# Mutations in a nanobody designed against an Asp23/Gls24 family protein

The target was the Asp23/Gls24 family envelope stress response protein of *Caldisericum exile*.

Target sequence: MSKIILTIDALSSIIENVVLNIEGVKGLYGKSPVKCVFEDSIINVEVNVVARFDYDLRNLGNLIAETVKLEVENITPFKVSEIIVIFGDISYES

Starting nanobody, numbered sequentially along the chain: QVQLVESGGGLVQAGGSLRLSCAVSGRSFSKYDFGWFRQAPGKEREFVAGIFSPGNIRYVADSAKGRFTISRDNAKNSVYLQMDSLKPEDTALYYCAAGIDPDSRGFWKAEEWTYWGQGTQVTVSS

This is the structural model for those sequences.
């Protein structure tokens, strides 16, 4: 049995770094911007981000979700069931 | 055609919680995007939260950040707004809205949404 020990904190930090490198993401939002929940070999992920002005949030949100899914499934044996992307702010104030 | 009926409003003390529901009738629930707006007396209608079809992409306005959660249940044709840590300034008439592909660069604007409910009153006392 192969064991890969990856803490929730380590996984969250990896996801944070992946998201911060996506074009259109200005930053992460909130105290705990990434939440991971493990259930029966499935990972559900929630990401809170700040988008740059003048980006299409639907397209950016899908890009974030796809990128996180690929990274998580690449570094863990777990399947990602759901990735929720929450835009908490846009870089300019409305 | 689609119709929206909000429910779950009421009177609640500051610090309390309330869950609003928006029952959606009509065909093709799954293709609609939904938003919650609110209007306090003497103020303009303001965006609270939005959820894009199929439900994994959400936006929450700054005034509600960290306190409100939008969700949808495609099996029950319903949209929800969970409101926690309520403050007196959250007192308003809350509206559910629906649209097909509202412009994501302007979805906080009421004119980007096609269908509206009649609203449900939320009153937060200190």
């Amino acid at each position: 049995m192969s064991k890969i020990i990856l803490t929730i904190d380590a996984l969250s930090s990896i996801i944070e770094n992946v998201v911060l490198n996506i074009e259109g993401v200005k930053g992460l939002y909130g105290k705990s911007p990434v939440k991971c929940v493990f259930e029966d070999s499935i990972i559900n992920v929630e990401v809170n981000v700040v988008a740059r002005f003048d980006y299409d949030l639907r397209n950016l949100g899908n890009l974030i979700a796809e990128t996180v899914k690929l990274e998580v499934e690449n570094i863990t044996p777990f399947k990602v069931s759901e990735i929720i992307v929450i835009f908490g702010d846009i870089s300019y104030e409305s | 055609q689609v119709q929206l009926v909000e429910s779950g409003g009421g009177l609640v003390q500051a610090g309390g919680s309330l869950r609003l529901s928006c029952a959606v009738s009509g065909r093709s629930f799954s293709k609609y995007d939904f938003g919650w707006f609110r209007q306090a007396p003497g103020k303009e209608r303001e965006f609270v939260a939005g959820i894009f079809s199929p439900g994994n992409i959400r936006y929450v306005a700054d005034s509600a950040k960290g306190r409100f959660t939008i969700s949808r249940d495609n099996a029950k044709n319903s949209v929800y707004l969970q409101m926690d840590s309520l403050k007196p300034e959250d007192t308003a008439l809350y509206y559910c809205a629906a649209g097909i592909d509202p412009d994501s660069r302007g979805f906080w604007k009421a004119e980007e949404w096609t269908y509206w409910g009649q609203g449900t009153q939320v009153t937060v006392s200190s």

All structures and binding outcomes reported here were predicted by computation, and none was measured.

## S104->W

In the starting design, which served as the first lead, S104 of the binder's CDR3 lay against target D56 and L57, hydrogen bonding to D56 and the L57 backbone. Within the binder, the S104->W change decreased predicted affinity for the target. The mutant could not be placed reliably, perhaps because tryptophan was too bulky for this close polar contact.

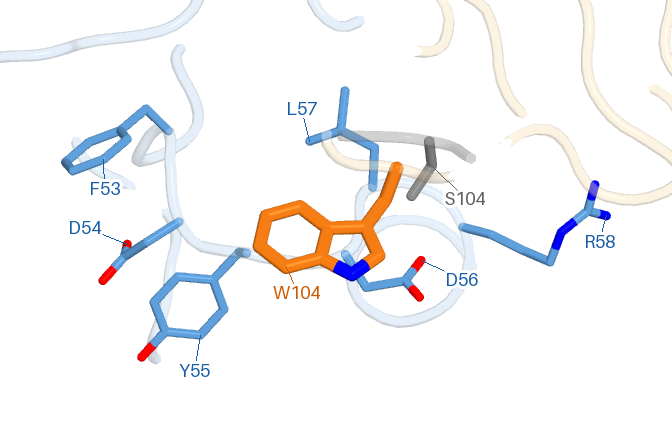
S104->W beside target D56, L57 and R58, with the old side chain in gray, the new one in orange and target residues in blue. Dashes in these pictures mark polar contacts in a single prediction; some don't hold up in repeat predictions, and the text doesn't count them.

## D33->Q/N56->V/R105->L

Binder D33 (CDR1) and R105 (CDR3) formed salt bridges with target R58 and D54, respectively, while N56 (CDR2) bonded backbone to backbone with target V85. Together, D33->Q/N56->V/R105->L tended to worsen modelled binding. No dependable complex emerged. Removing the paired charges was a plausible cause, although the effect of N56->V could not be separated.

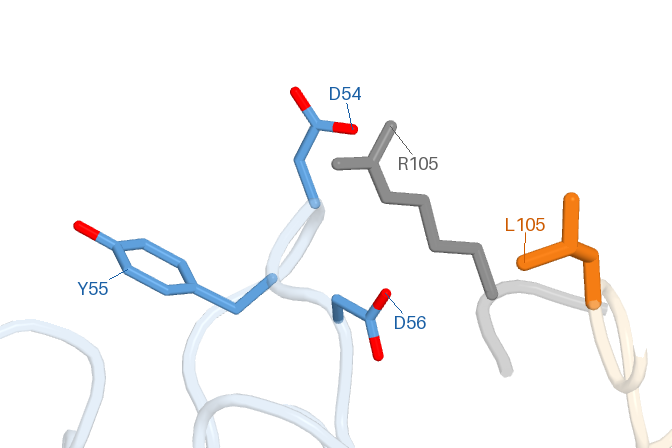
R105->L near target D54, Y55 and D56, overlaid on the earlier design's pose.

## Y59->R

Y59, in the binder's CDR2, rested against target F87, D89 and I90. With Y59->R on the binder, predicted binding fell below that of the current lead. The mutant's placement was uncertain. Although arginine might have paired with D89, its charge probably suited the hydrophobic F87 and I90 poorly.

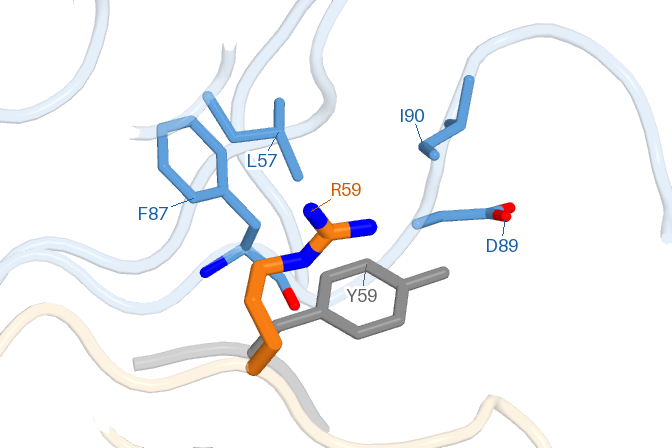
Y59->R near target L57, F87, D89 and I90, overlaid on the earlier design's pose.

## S53->D/I57->L/Y59->L

In CDR2, binder S53 grazed target R58, I57 lay against target R58, G61, N62 and F87, and Y59 covered the patch around target I90. The S53->D/I57->L/Y59->L change decreased the binder's predicted affinity. No trustworthy geometry was obtained. Leucine favors an extended backbone less than isoleucine or tyrosine, which may have mattered, but no mutation could be blamed individually.

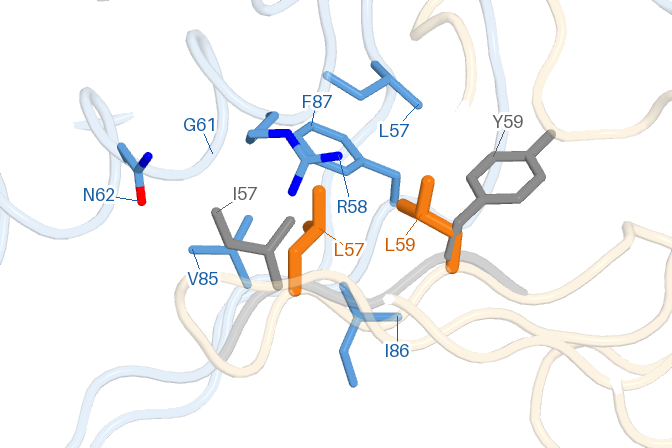
I57->L and Y59->L near target L57, G61, N62 and F87, overlaid on the earlier design's pose.

## D101->W/R105->K/F107->V

In CDR3, binder D101 and R105 formed salt bridges with target R58 and D54, respectively, and F107 touched target L57. In combination, D101->W/R105->K/F107->V tended to improve modelled binding, and this mutant became the current lead.

W101 only brushed target R58, K105 lay against D54 and preserved the salt bridge, and V107 made no consistent contact. Binder S104 gained a hydrogen bond to the target R58 backbone. CDR3 may have settled more favorably, although this comparison could not apportion the credit.

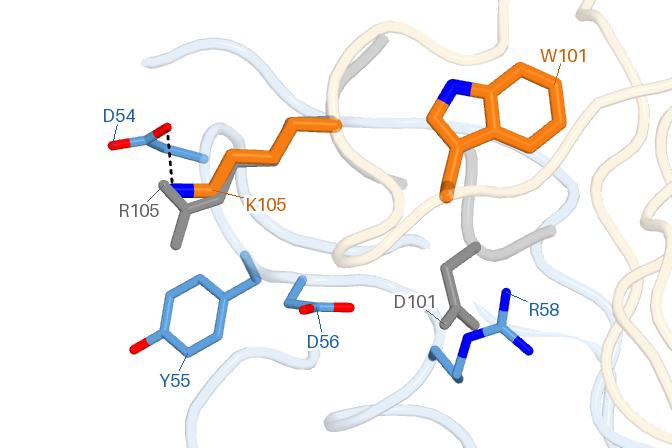
R105->K and D101->W beside target D54, D56 and R58.

## F52->H/N56->G/D103->T

Binder F52 (CDR2) leaned on target L57 and R58, N56 paired with the target V85 backbone, and D103 (CDR3) sat near the like charge of target D56. With F52->H/N56->G/D103->T, predicted binding dropped far below that of the current lead. The complex was poorly defined. Any relief of charge repulsion may have been outweighed by a more polar ring at 52 or a more flexible backbone at 56.

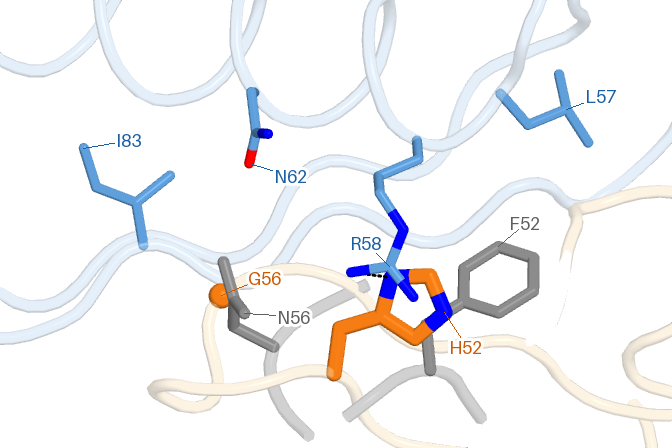
N56->G and F52->H near target L57, R58, N62 and I83.

## V107->F

Binder V107, in CDR3, had no persistent contact with the target. Restoring the original residue through V107->F increased predicted affinity, so the current lead now differed from the start only by D101->W/R105->K.

F107 made no lasting contact either, and both the K105 salt bridge to target D54 and the S104 bond to the target R58 backbone disappeared. The contacts therefore did not explain the gain, though the ring may have supported the loop internally.

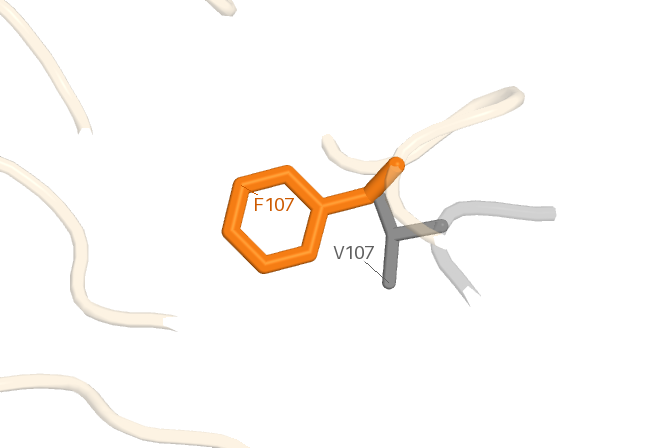
V107->F, with no target residue close enough to be drawn.

## N56->D

Binder N56 hydrogen bonded through its backbone to V85, on a target strand. The N56->D mutation tended to worsen modelled binding severely. No reliable pose remained. Because aspartate closely matches asparagine in shape, the added charge or the missing amide donor was the likely cause.

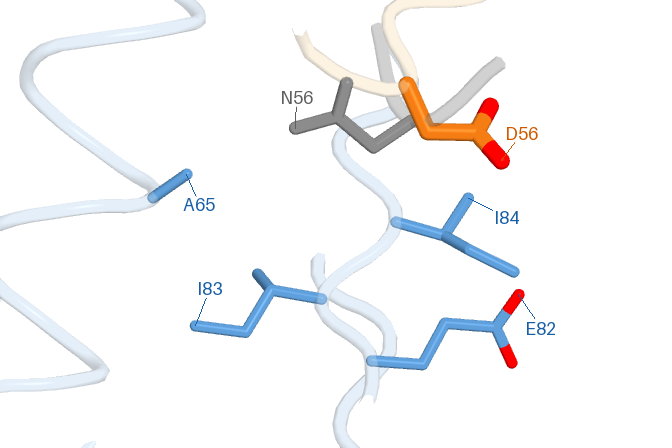
N56->D near target A65, E82, I83 and I84.

## N56->Y

The same binder asparagine, paired with the target V85 backbone, was next replaced by a large neutral residue. With N56->Y, predicted binding was far below that of the current lead. The mutant could not be positioned with confidence. A backbone bond alone did not explain why both aspartate and tyrosine were unfavorable, but the small neutral amide may have helped to shape CDR2.

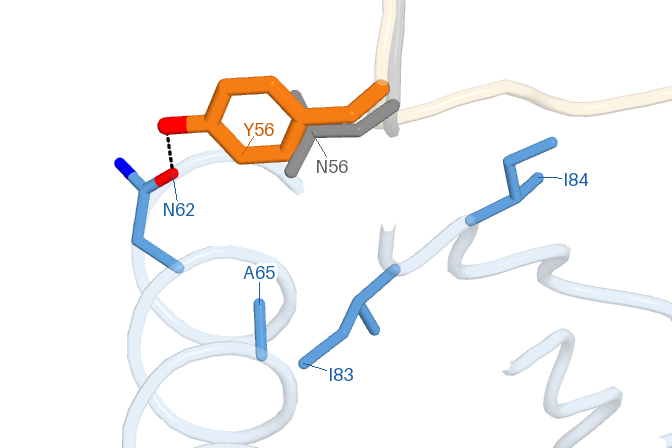
N56->Y near target N62, A65, I83 and I84.

## W101->D

In the current lead, the backbone of binder W101 hydrogen bonded to target R58. The W101->D reversion greatly decreased predicted affinity. Although aspartate had formed a salt bridge here in the starting design, no well-defined complex resulted. This single mutation showed that tryptophan mattered in this lead, possibly by holding CDR3 in a suitable conformation.

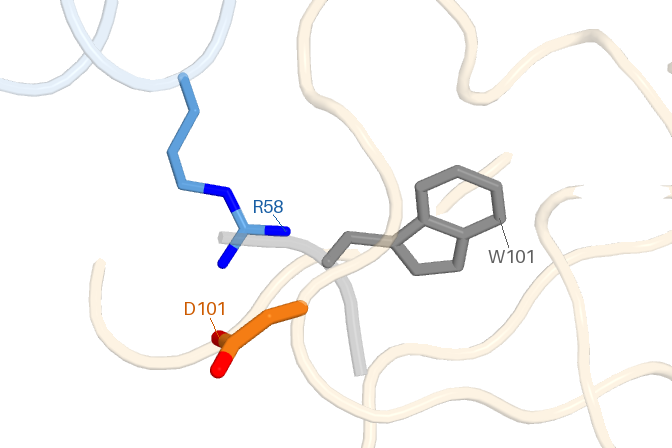
W101->D beside target R58.

## D33->G/F52->V/Y59->N

Binder D33 formed a salt bridge with target R58, F52 lay against that same arginine, and Y59 now touched target L57, F87 and I90. Together, D33->G/F52->V/Y59->N tended to worsen modelled binding sharply. The arrangement of the complex was uncertain. The mutant had given up a complementary charge and both aromatic rings, any of which could have contributed.

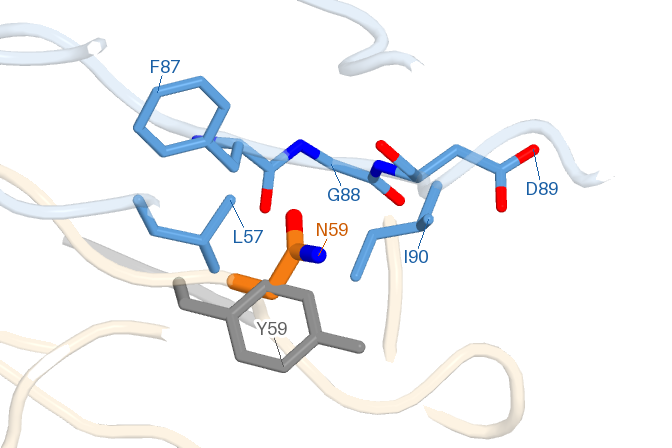
Y59->N near target L57, F87 and I90, overlaid on the earlier design's pose.

## F52->L

The ring of binder F52 rested against target R58. With F52->L alone, predicted binding fell far below that of the current lead.

Leucine still touched the arginine, and binder K105 regained its salt bridge with target D54. However, binder Y59 lost contact with target L57, and S104 lost both its own backbone bond to target D56 and its bond to the L57 backbone. An aromatic face, which can interact favorably with arginine's positive charge, may thus have kept the neighboring contacts aligned.

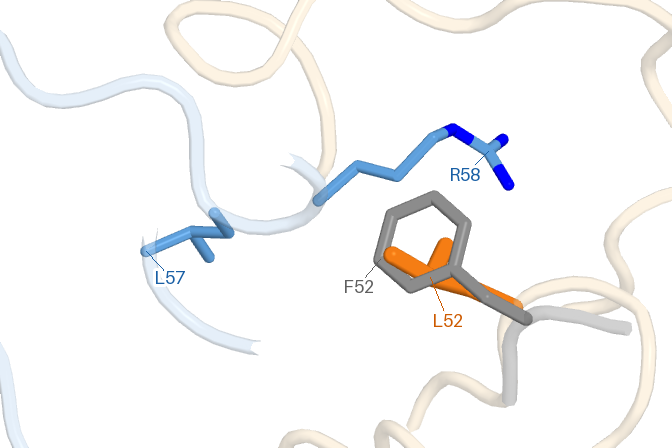
F52->L beside target L57 and R58.

## R58->Q/W101->D/E112->Q

The binder's own R58, in CDR2, lay across target I84 and I86 and paired with the backbone of V85 and F87. In CDR3, W101 bonded to target R58, while E112 had no regular contact. The R58->Q/W101->D/E112->Q change greatly decreased predicted affinity. No credible pose was found. W101->D had been unfavorable alone and could have accounted for the loss, leaving the other mutations unresolved.

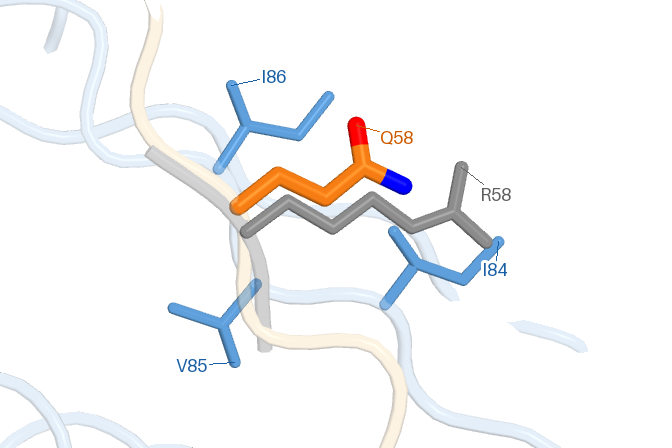
Binder R58->Q beside target I84, V85 and I86.

## S104->L

Binder S104 bonded to target D56 through both side chain and backbone, and also touched L57 and bonded to its backbone. The S104->L mutation tended to worsen modelled binding by a wide margin. The mutant's placement was unreliable. Like tryptophan, leucine added bulk and removed the hydroxyl, suggesting that this site favored a small polar residue.

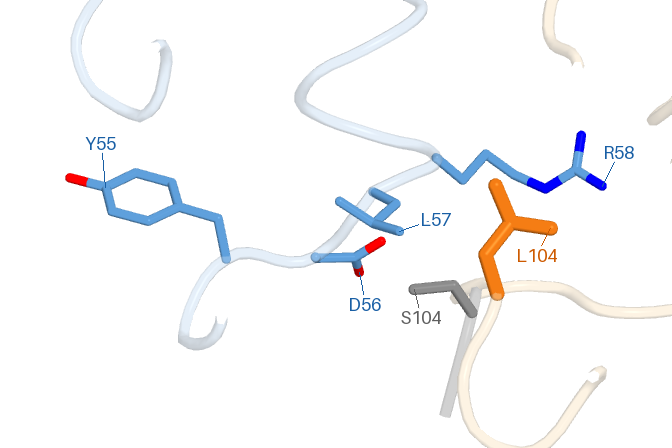
S104->L beside target Y55, D56, L57 and R58.

## R58->Q

Binder R58, which spanned target I84 and I86 while pairing with V85 and F87, was next mutated alone. With R58->Q, predicted binding was far lower than for the current lead. The complex could not be modelled with confidence. Since glutamine can make the same backbone bonds, arginine's longer reach over the isoleucines, or its charge, was probably important.

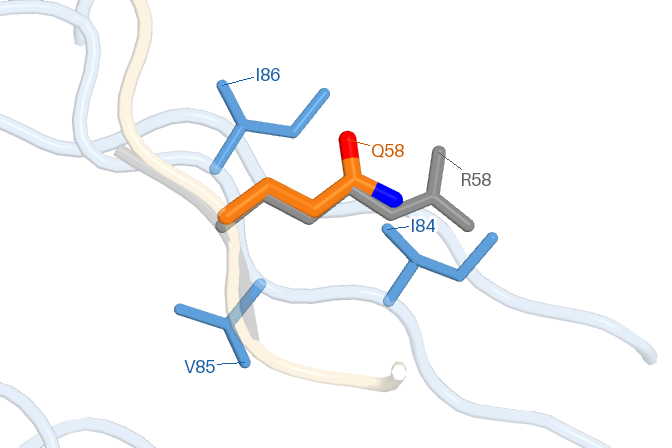
Binder R58->Q near target I84, V85 and I86.

## N56->S/R58->G/Y59->W

Binder N56 and R58 paired with the backbone around target V85, and Y59 covered target L57, F87 and I90. The N56->S/R58->G/Y59->W change greatly decreased predicted affinity. No dependable geometry emerged. Glycine may have loosened the paired strand and tryptophan may have crowded its site, but neither these effects nor that of serine was isolated.

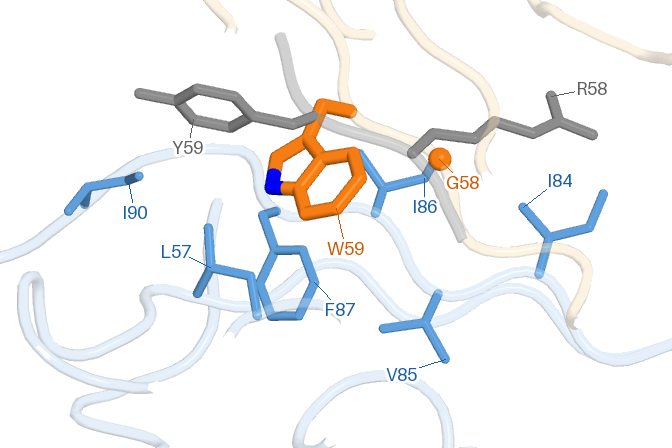
Binder Y59->W and R58->G near target L57, I84, I86, F87 and I90.

## I57->V/R58->Q/W101->D

Binder I57 touched target R58, G61, N62 and F87, binder R58 lay along the strand carrying target I84 and I86, and W101 bonded to target R58. Together, I57->V/R58->Q/W101->D tended to worsen modelled binding considerably.

V57 reached only G61 and F87, while Q58 kept the backbone pairing and I84 but lost I86. D101 formed a salt bridge with target R58, F107 met target L57, and D103 no longer sat near target D56, to which S104 lost its backbone bond. Better charge pairing apparently did not offset reduced packing. As R58->Q and W101->D were each unfavorable alone, the role of I57->V remained unclear.

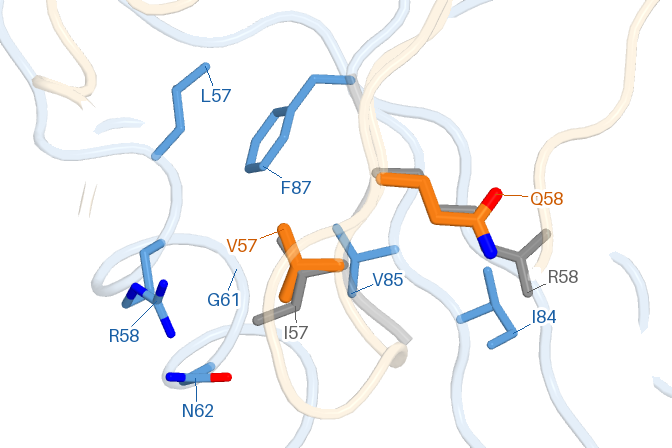
Binder I57->V and R58->Q beside target G61, N62, I84 and F87.

## Y59->V

Binder Y59 lay against the hydrophobic target residues L57, F87 and I90. With Y59->V, predicted binding rose far above that of the current lead, and the mutation was retained.

Valine kept L57 and I90 but gave up F87. Binder D62 gained a hydrogen bond to the target D89 backbone, and W108 gained contact with target Y92. A compact, β-branched side chain may have favored the strand conformation and let neighboring residues approach. This was consistent with the unfavorable mutants carrying arginine, leucine, asparagine or tryptophan here, although only arginine had been tested alone.

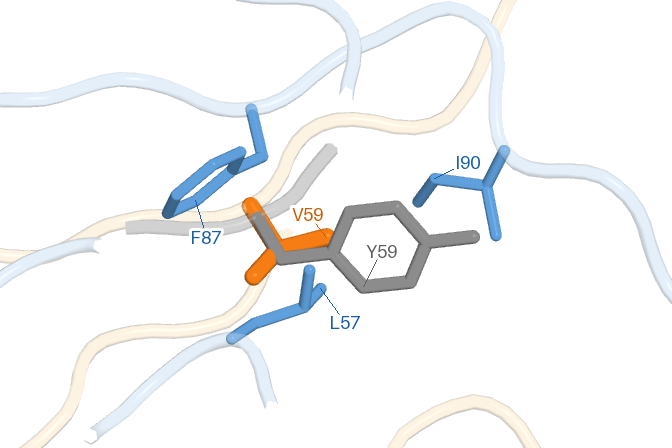
Y59->V beside target L57, F87 and I90.

## The final design

The best design overall carried Y59->V/D101->W/R105->K. It was predicted to bind far better than the starting nanobody, with a confidently modelled interface.

Final sequence: QVQLVESGGGLVQAGGSLRLSCAVSGRSFSKYDFGWFRQAPGKEREFVAGIFSPGNIRVVADSAKGRFTISRDNAKNSVYLQMDSLKPEDTALYYCAAGIWPDSKGFWKAEEWTYWGQGTQVTVSS

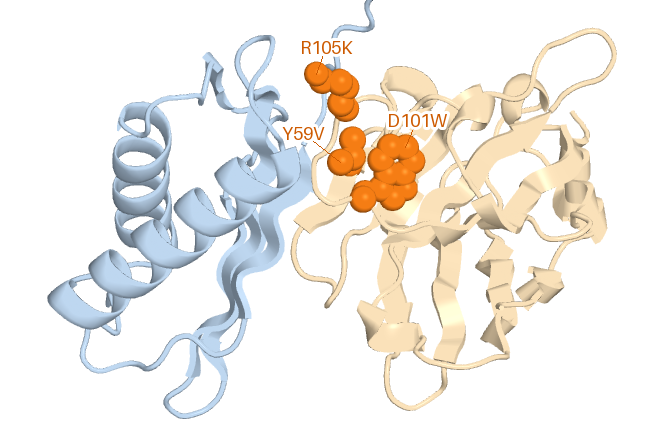
The final complex, with the target in pale blue, the binder in pale orange and side chains that differ from the start as orange spheres.

## What the predictions favored

The predictions favored a binder that paired with the target's strand, through the backbones of N56, R58 and V60 against target V85 and F87. Side chains mattered along this stretch too. Asparagine was preferred at binder position 56, and arginine at 58, where it covered target I84 and I86. Small, hydrophobic valine was best at 59, against target L57 and I90. Binder I57 contacted target G61, N62 and F87, and W108 contacted I90 and Y92, but neither was tested alone.

Around target R58, the preferred binder residues were aromatic F52 and W101, accompanied by the D33 salt bridge, whose contribution was never isolated. Position 104 favored a small hydroxyl-bearing residue that could bond to target D56 and the L57 backbone. Phenylalanine was preferred to valine at 107 despite lacking a lasting target contact.

The predictions argued against bulk at binder position 104, aspartate or tyrosine at 56, glutamine at 58, arginine at 59 and leucine at 52. They also discouraged pursuing salt bridges for their own sake, since mutants that gained one from D101 or K105 still had much weaker predicted binding when packing and backbone bonds were lost.